# Nanobody mutations against an MmcQ/YjbR family protein

The target is an MmcQ/YjbR family DNA-binding protein from Bacillota.

Target sequence: MTFQETISAYIQERYQITPDFPFKKHPDYLVFRHPRNAKWFALIMPLDAQLLGATENKQLTILTVKLAPELIALLKNQPGYFPAYHMNKEHWLSLSEEIPLSQVFSFIDESYQRSY

Starting nanobody, numbered sequentially along the chain: QVQLVESGGGLVQAGGTLKLSCAASGSNGDFDLMAWYRQAPGKQRELVASILRSGRTYYADSVKGRFTISKDNAENTLYLRMNSLKPEDTAVYYCKAEGAYLEGQIEYWGQGTQVTVSS

Predicted complex (target, then binder):
């Protein structure tokens, strides 16, 4: 399964939430909304790695989640993490599929709770 | 500049029906999501129902089966048909429209319309 499929399956199993595709110019970008208030808590964006500062023209799928600012400060410079792509960089963090799934799922759960 | 104007609120007896309208102006009407929220005295504002550009809808459990959200894209107007109203439905009802940008959600809110359900 792809990174996107794995995340979508986790969110579906745990929260019974299906993704939305709100971006007309990026129909493959998707968001997950908290059902209580419709706030986004997870975004998945397949993008060119050059948009994140890589020199190679390579496709990369990132997950962007809402986390505590102090956790973001610790993680943002570590391998596989990136300052949030477009979203507010103090409250959001982007990560790639090289991050262990157990951590990915933990961050999704934290983002869901912070969006409550 | 986007403006949302709600109408159709009022006083109704329990078991009654109301239809709320929200006219959106100052845009081309291309919102990702439109929604109804409500706020009862002393409570937090809560999502009642939403409709996506795709037409997919969501309803809070407390209104599921009684309320119907719909949108007229030609008129750029959001509706909420409320059947089998209960005193617990008494609240100010707010229309929200939402634009989706890579930088986040941009929300537009109406000023609200009062719905009062008497027993």
């Amino acid at each position: 399964m792809t990174f996107q499929e794995t995340i979508s399956a986790y969110i579906q199993e745990r929260y019974q939430i299906t993704p939305d595709f709100p971006f007309k110019k990026h129909p493959d970008y998707l968001v997950f909304r908290h059902p209580r208030n419709a706030k986004w808590f997870a975004l998945i964006m397949p993008l060119d790695a050059q948009l994140l500062g890589a020199t190679e023209n390579k496709q990369l799928t990132i997950l962007t989640v809402k986390l505590a600012p102090e956790l973001i400060a610790l993680l943002k410079n570590q391998p596989g993490y990136f300052p949030a792509y477009h979203m507010n960089k103090e409250h959001w963090l982007s990560l790639s599929e090289e991050i262990p799934l157990s951590q990915v799922f933990s961050f999704i759960d934290e983002s869901y709770q912070r969006s409550y | 500049q986007v403006q949302l104007v709600e109408s159709g609120g009022g006083l109704v007896q329990a078991g009654g029906t109301l239809k709320l309208s929200c006219a959106a102006s100052g845009s081309n009407g291309d919102f990702d999501l439109m929604a109804w929220y409500r706020q009862a005295p002393g409570k937090q504002r809560e999502l009642v129902a939403s409709i996506l550009r795709s037409g997919r809808t969501y309803y809070a459990d407390s209104v599921k089966g009684r309320f119907t959200i719909s949108k007229d894209n030609a008129e750029n107007t959001l509706y909420l048909r409320m059947n089998s109203l209960k005193p617990e439905d008494t609240a100010v009802y707010y229309c929200k429209a939402e634009g989706a940008y890579l930088e986040g959600q941009i929300e537009y809110w109406g000023q609200g319309t009062q719905v009062t359900v008497s027993s």

All structures and binding outcomes here are computational estimates, and none has been measured.

1. What does A100M/Q105W do to the starting nanobody? It comes out far behind in the prediction. In CDR3, A100 rests against the target's P22, F23 and W40, while Q105 hydrogen-bonds to the backbone of target A38 and W40. The variant cannot be placed reliably, perhaps because the larger side chains crowd this surface.

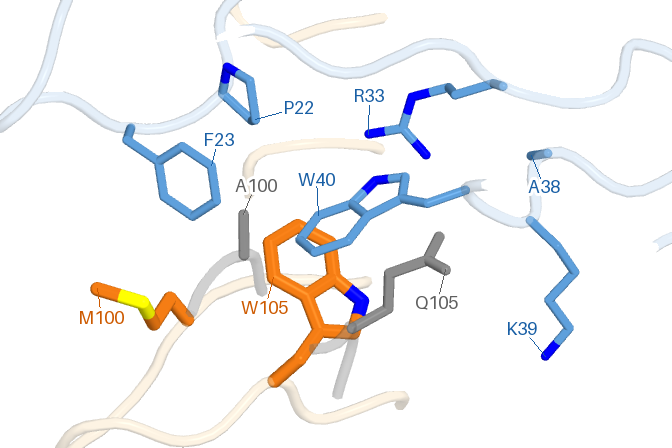
A100M/Q105W is overlaid on the earlier pose near P22, F23 and W40, with old side chains gray, new ones orange and target residues blue. Here and below, any dashes link polar atoms that lie close in one sampled model; the text follows the consensus of the predictions, so the two can differ.

2. How does E103Q/E107W fare? It is far inferior by the score. These CDR3 glutamates supply a hydrogen bond to the target's H86 and a salt bridge to its K39. Their neutral replacements make neither, with Q103 only brushing target H86 and M87, and W107 grazing target N37.

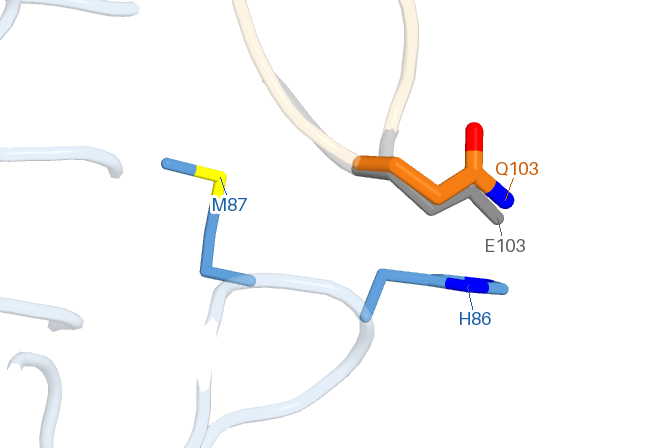
E103Q is shown beside target H86 and M87.

3. What happens with Y101I/Q105I in CDR3? The pair is predicted to destabilize the complex greatly. Y101 only skims the target's F23 and W40, but Q105 makes backbone hydrogen bonds that an isoleucine side chain cannot. No dependable pose emerges, so the cause stays uncertain.

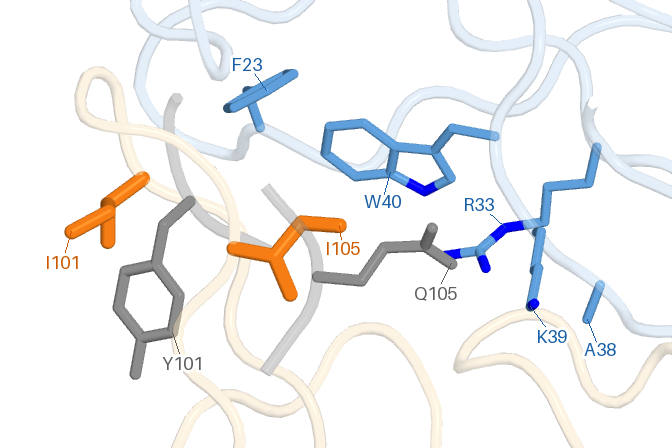
Y101I/Q105I is shown near target F23, A38, K39 and W40.

4. How does G29S/Q105P compare? It comes out ahead in the prediction and becomes the current lead. Position 29 in CDR1 has no steady target contact either way. P105 still leans on the target's W40, but the glutamine's hydrogen bonds disappear, as does the salt bridge from binder E107 to target K39. The contacts do not explain the gain, though proline may stiffen CDR3 in a useful shape.

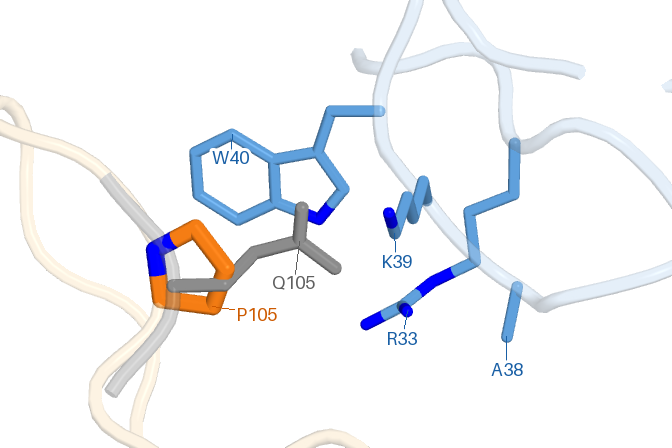
Q105P is shown near target A38, K39 and W40.

5. What follows from adding Y101D/G104E to the current lead? The variant is far inferior by the score. Both original CDR3 residues touch the target lightly, Y101 at F23 and W40, and G104 at W40 and M87. Two acids may be unwelcome beside these nonpolar groups, but the model gives no trustworthy arrangement to inspect.

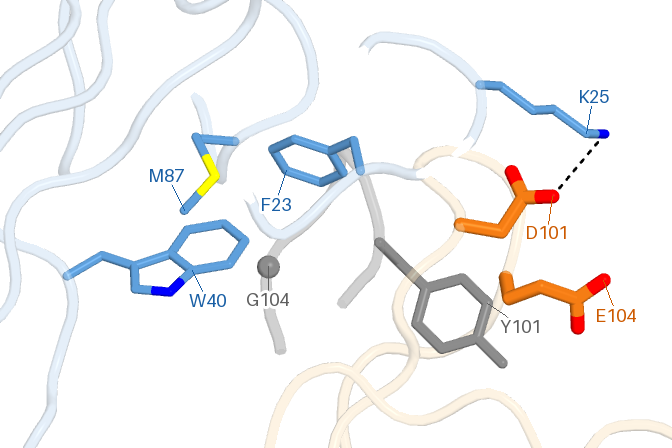
Y101D/G104E is shown near target F23, W40 and M87.

6. Where does L33F/L52W leave the design? It falls far behind in the prediction. In CDR1, F33 keeps the leucine's contact with target R33 and adds A38. In CDR2, W52 keeps target D20, now with a hydrogen bond, and reaches R33. Binder R56 loses its backbone bond to target P19, so the extra bulk may disturb its neighbors.

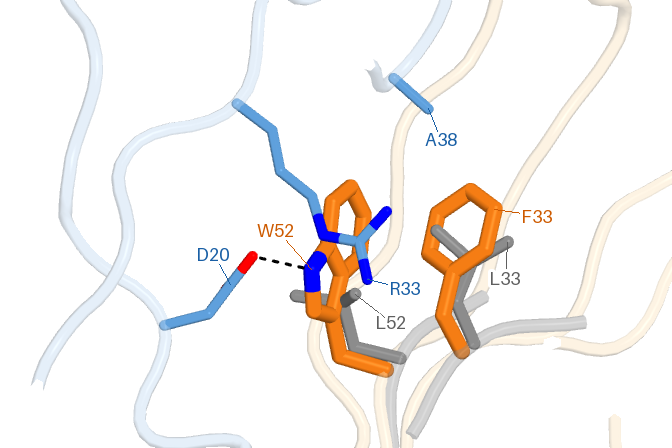
L33F/L52W is shown with target D20, R33 and A38.

7. What is the effect of D30A/G104V? Strong destabilization of the complex is predicted. Alanine cannot keep the salt bridge from CDR1's D30 to the target's K24, and valine adds a branched side chain near target W40 and M87. With the pose unresolved, either could be responsible.

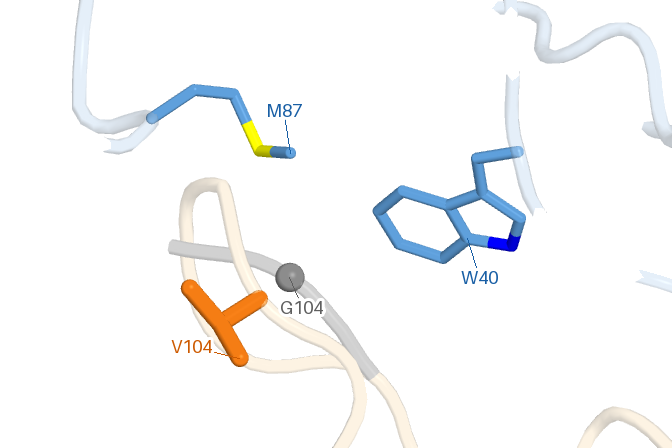
G104V is overlaid on the earlier pose beside target W40 and M87.

8. How does L33Y/R56V perform? It is inferior by the score. CDR2's R56 hydrogen-bonds to the backbone of target T18 and P19 and forms a salt bridge with D20, whereas the short, nonpolar valine holds no steady contact. Y33 adds target A38 alongside R33, but framework L47 loses touch with target N37.

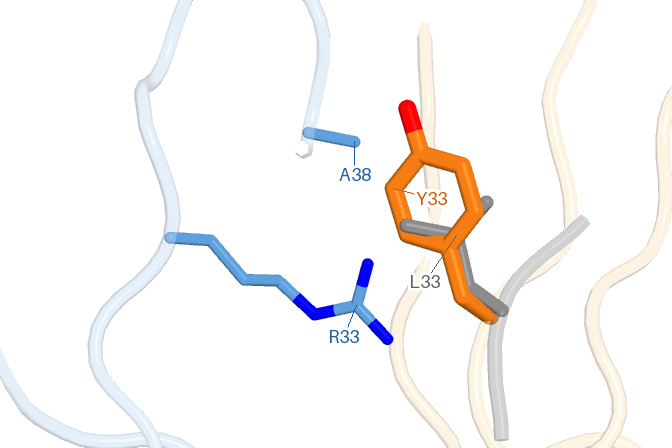
L33Y is shown beside target R33 and A38.

9. What comes of Y58D/L102P? The prediction puts it far behind the current lead. CDR2's Y58 lies against the target's P35 and bonds to its backbone, while aspartate makes no lasting contact. L102 spans target F23, H26, Y29 and H86, of which proline retains only H86. Binder R56 also loses its salt bridge to target D20, and binder E103 its hold on H86.

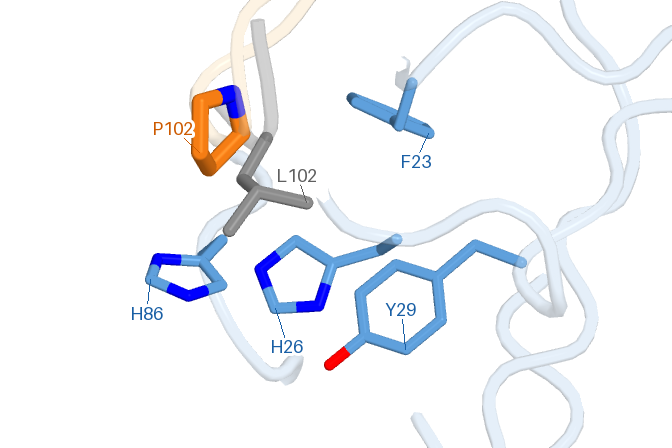
L102P is shown with target F23, H26, Y29 and H86.

10. What does Y58L/Y101T bring? It is predicted to stabilize the complex, and both mutations join the current lead. L58 gives up the tyrosine's hydrogen bond but stays against the target's P35, suggesting that nonpolar contact is enough there. T101 grazes target F23 and W40 just as tyrosine does. No new contact accounts for the improvement.

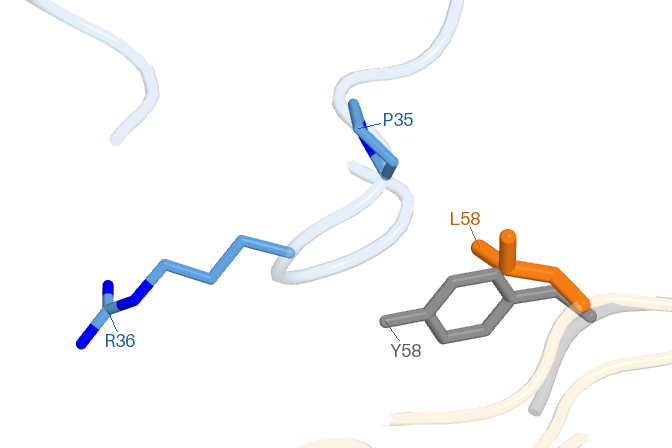
Y58L is shown beside target P35 and R36.

11. How does D32R/L102Y turn out? It is far inferior by the score. CDR1's D32 forms a salt bridge with the target's R33, so arginine would put like charges together. Tyrosine must also fit where L102 meets target F23, Y29 and H86. Both explanations are tentative, because the variant has no reliable placement.

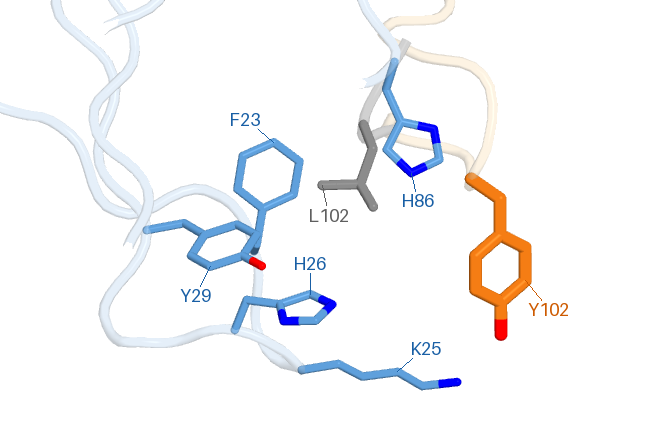
L102Y is overlaid on the earlier pose near target F23, H26, Y29 and H86.

12. What does R56D/T101F change? It comes out behind in the prediction. R56 hydrogen-bonds to the target's T18 and P19, whereas aspartate makes no steady contact and may be repelled by target D20. F101 only skims target F23 and W40, as threonine does, making the lost arginine the likelier cause.

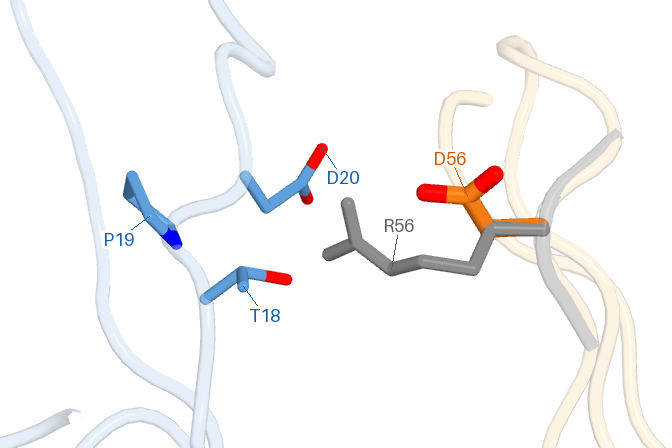
R56D is shown near target T18, P19 and D20.

13. How does the design respond to D32S/G99L? The variant is superior by the score and takes over as the current lead. S32 keeps the contact with target P22 and gives up the salt bridge to R33, but it also removes a negative charge close to target D20, which may be the benefit. Binder L52 now reaches target R33. Position 99 in CDR3 has no steady contact before or after, though it could influence loop shape.

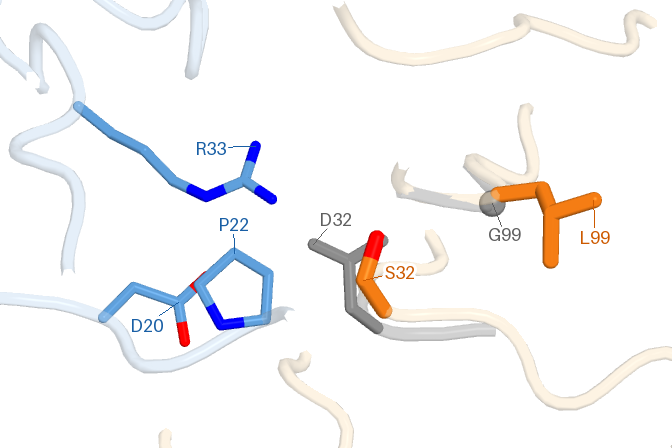
D32S/G99L is shown with target D20, P22 and R33.

14. What is the result of L33Y/E103P? It is predicted to destabilize the complex severely. Proline trades E103's hydrogen bond and contact with target H86 for contact with M87. Y33 again reaches target A38, but binder L47, L52 and A100 lose target N37, R33 and W40, respectively, suggesting a wider shift in the fit.

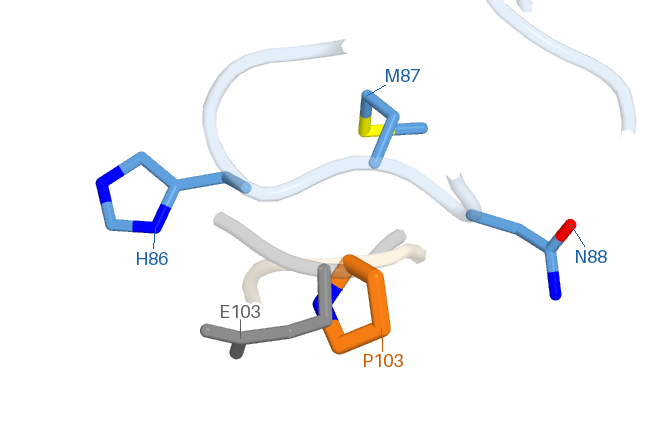
E103P is shown near target H86, M87 and N88.

15. Where does A100P/L102F stand? It trails the current lead in the prediction. P100 keeps the target's P22 and F23 but loses W40. F102 adds target H26 to the leucine's contacts with F23, Y29 and H86, so a wider reach does not ensure a better design.

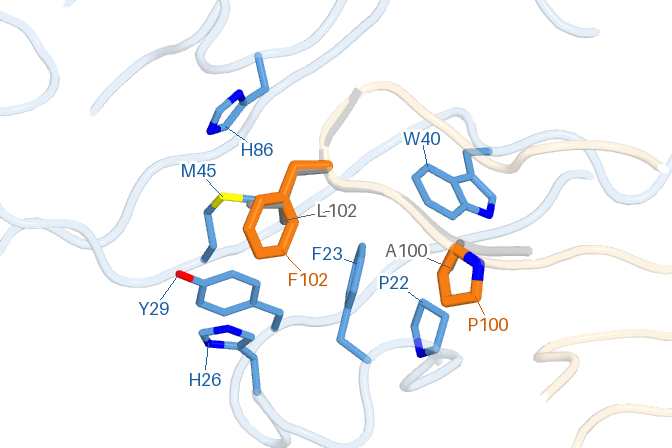
A100P/L102F is shown among target P22, F23, H26, Y29, W40 and H86.

16. How does E103S/G104K do? It is far inferior by the score. Serine, much shorter than glutamate, loses the hydrogen bond to the target's H86 and only brushes H86 and M87. K104 offers little in return, grazing target W40 while losing the glycine's light touch on M87.

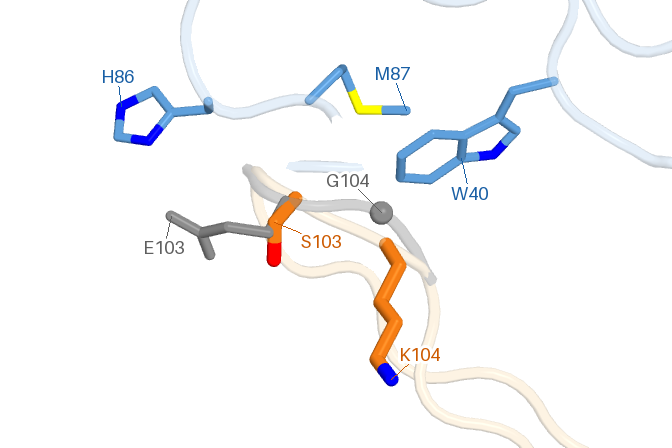
E103S/G104K is shown with target W40, H86 and M87.

17. What happens under L52N/G104P? The design drops far behind in the prediction. N52 gains a hydrogen bond to the target's D20 but loses the leucine's contact with R33. P104 grazes target H86 instead of W40 and M87, and binder E103 loses its grip on H86, possibly because the loop needs glycine's backbone freedom.

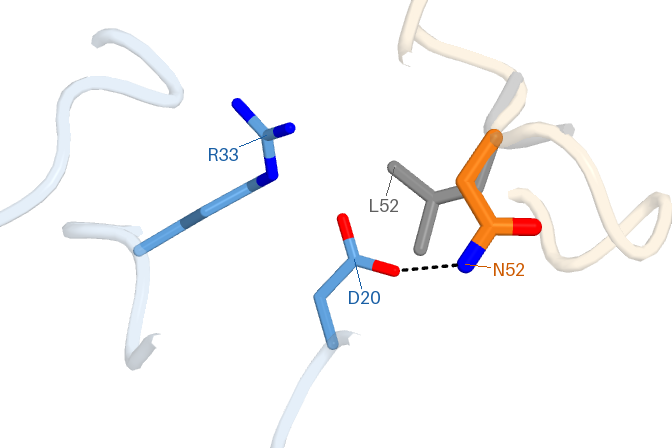
L52N is shown beside target D20 and R33.

18. What does L102W/G104N yield? A large destabilization of the complex is predicted. W102 keeps target Y29 and H86 but exchanges F23 for H26, while N104 lightly touches target M87 and N88. As in round 17, binder E103 comes away from H86, consistent with a distorted CDR3 tip.

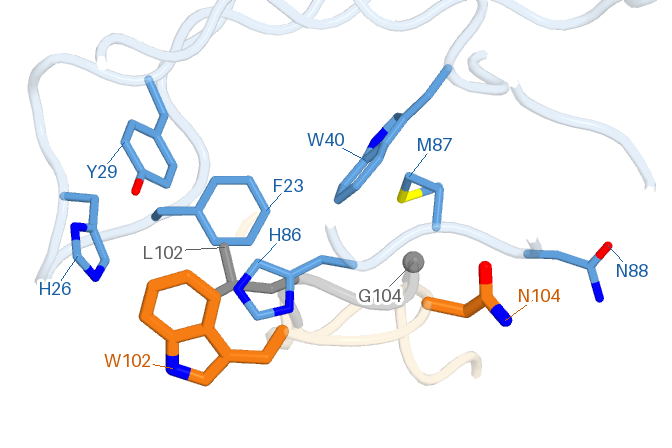
L102W/G104N is shown near target F23, H26, Y29, H86, M87 and N88.

19. How does L33S/R56I compare? It is inferior by the score. The small serine only grazes the target's R33, where leucine makes firm contact. Isoleucine loses the arginine's hydrogen bonds to target T18 and P19 and, like valine and aspartate before it, finds no steady contact.

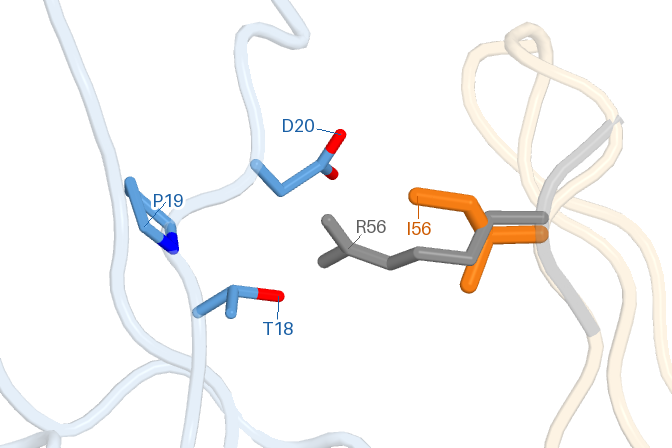
R56I is shown near target T18, P19 and D20.

The best design is the lead from round 13, carrying G29S/D32S/Y58L/G99L/Y101T/Q105P. It comes out far ahead of the start in the prediction, with a confidently modelled interface.

Final sequence: QVQLVESGGGLVQAGGTLKLSCAASGSNSDFSLMAWYRQAPGKQRELVASILRSGRTLYADSVKGRFTISKDNAENTLYLRMNSLKPEDTAVYYCKAELATLEGPIEYWGQGTQVTVSS

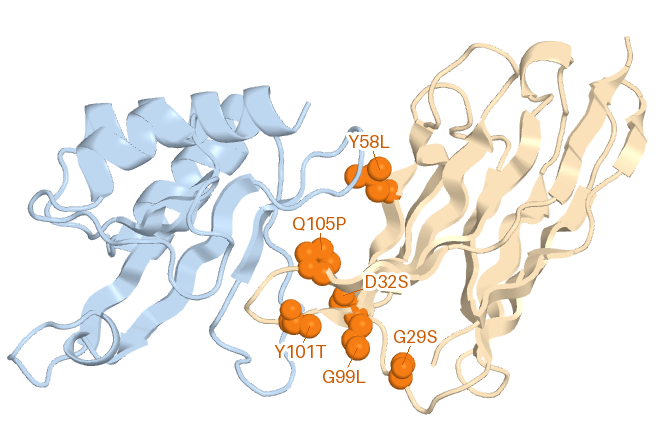
The final complex shows the target in pale blue, the binder in pale orange and the side chains changed from the start as orange spheres.

What does this target want from a binder? Since every round pairs two mutations, individual preferences remain inferences. The predictions favor a compact CDR3 against the target's ring-rich surface: small A100 at P22, F23 and W40, aliphatic L102 at F23, Y29 and H86, E103 bonding to H86, glycine at 104, and P105 against W40.

Elsewhere they favor the binder's long, hydrogen-bonding R56 at target T18 and P19, neutral S32 near target D20, and leucines at 33 and 52 against target R33 and at 58 against P35. The best design also keeps salt bridges from binder D30 and E98 to target K24 and R33, backbone hydrogen bonds from binder R53 and Y37 to target P22 and N37, and binder L47 against target R36 and N37.

The predictions argue against aromatic bulk at binder positions 33, 52 and 102, and against replacing R56, A100, E103 or G104. Added contacts alone are a poor guide, since each favored round gives up a hydrogen bond or salt bridge.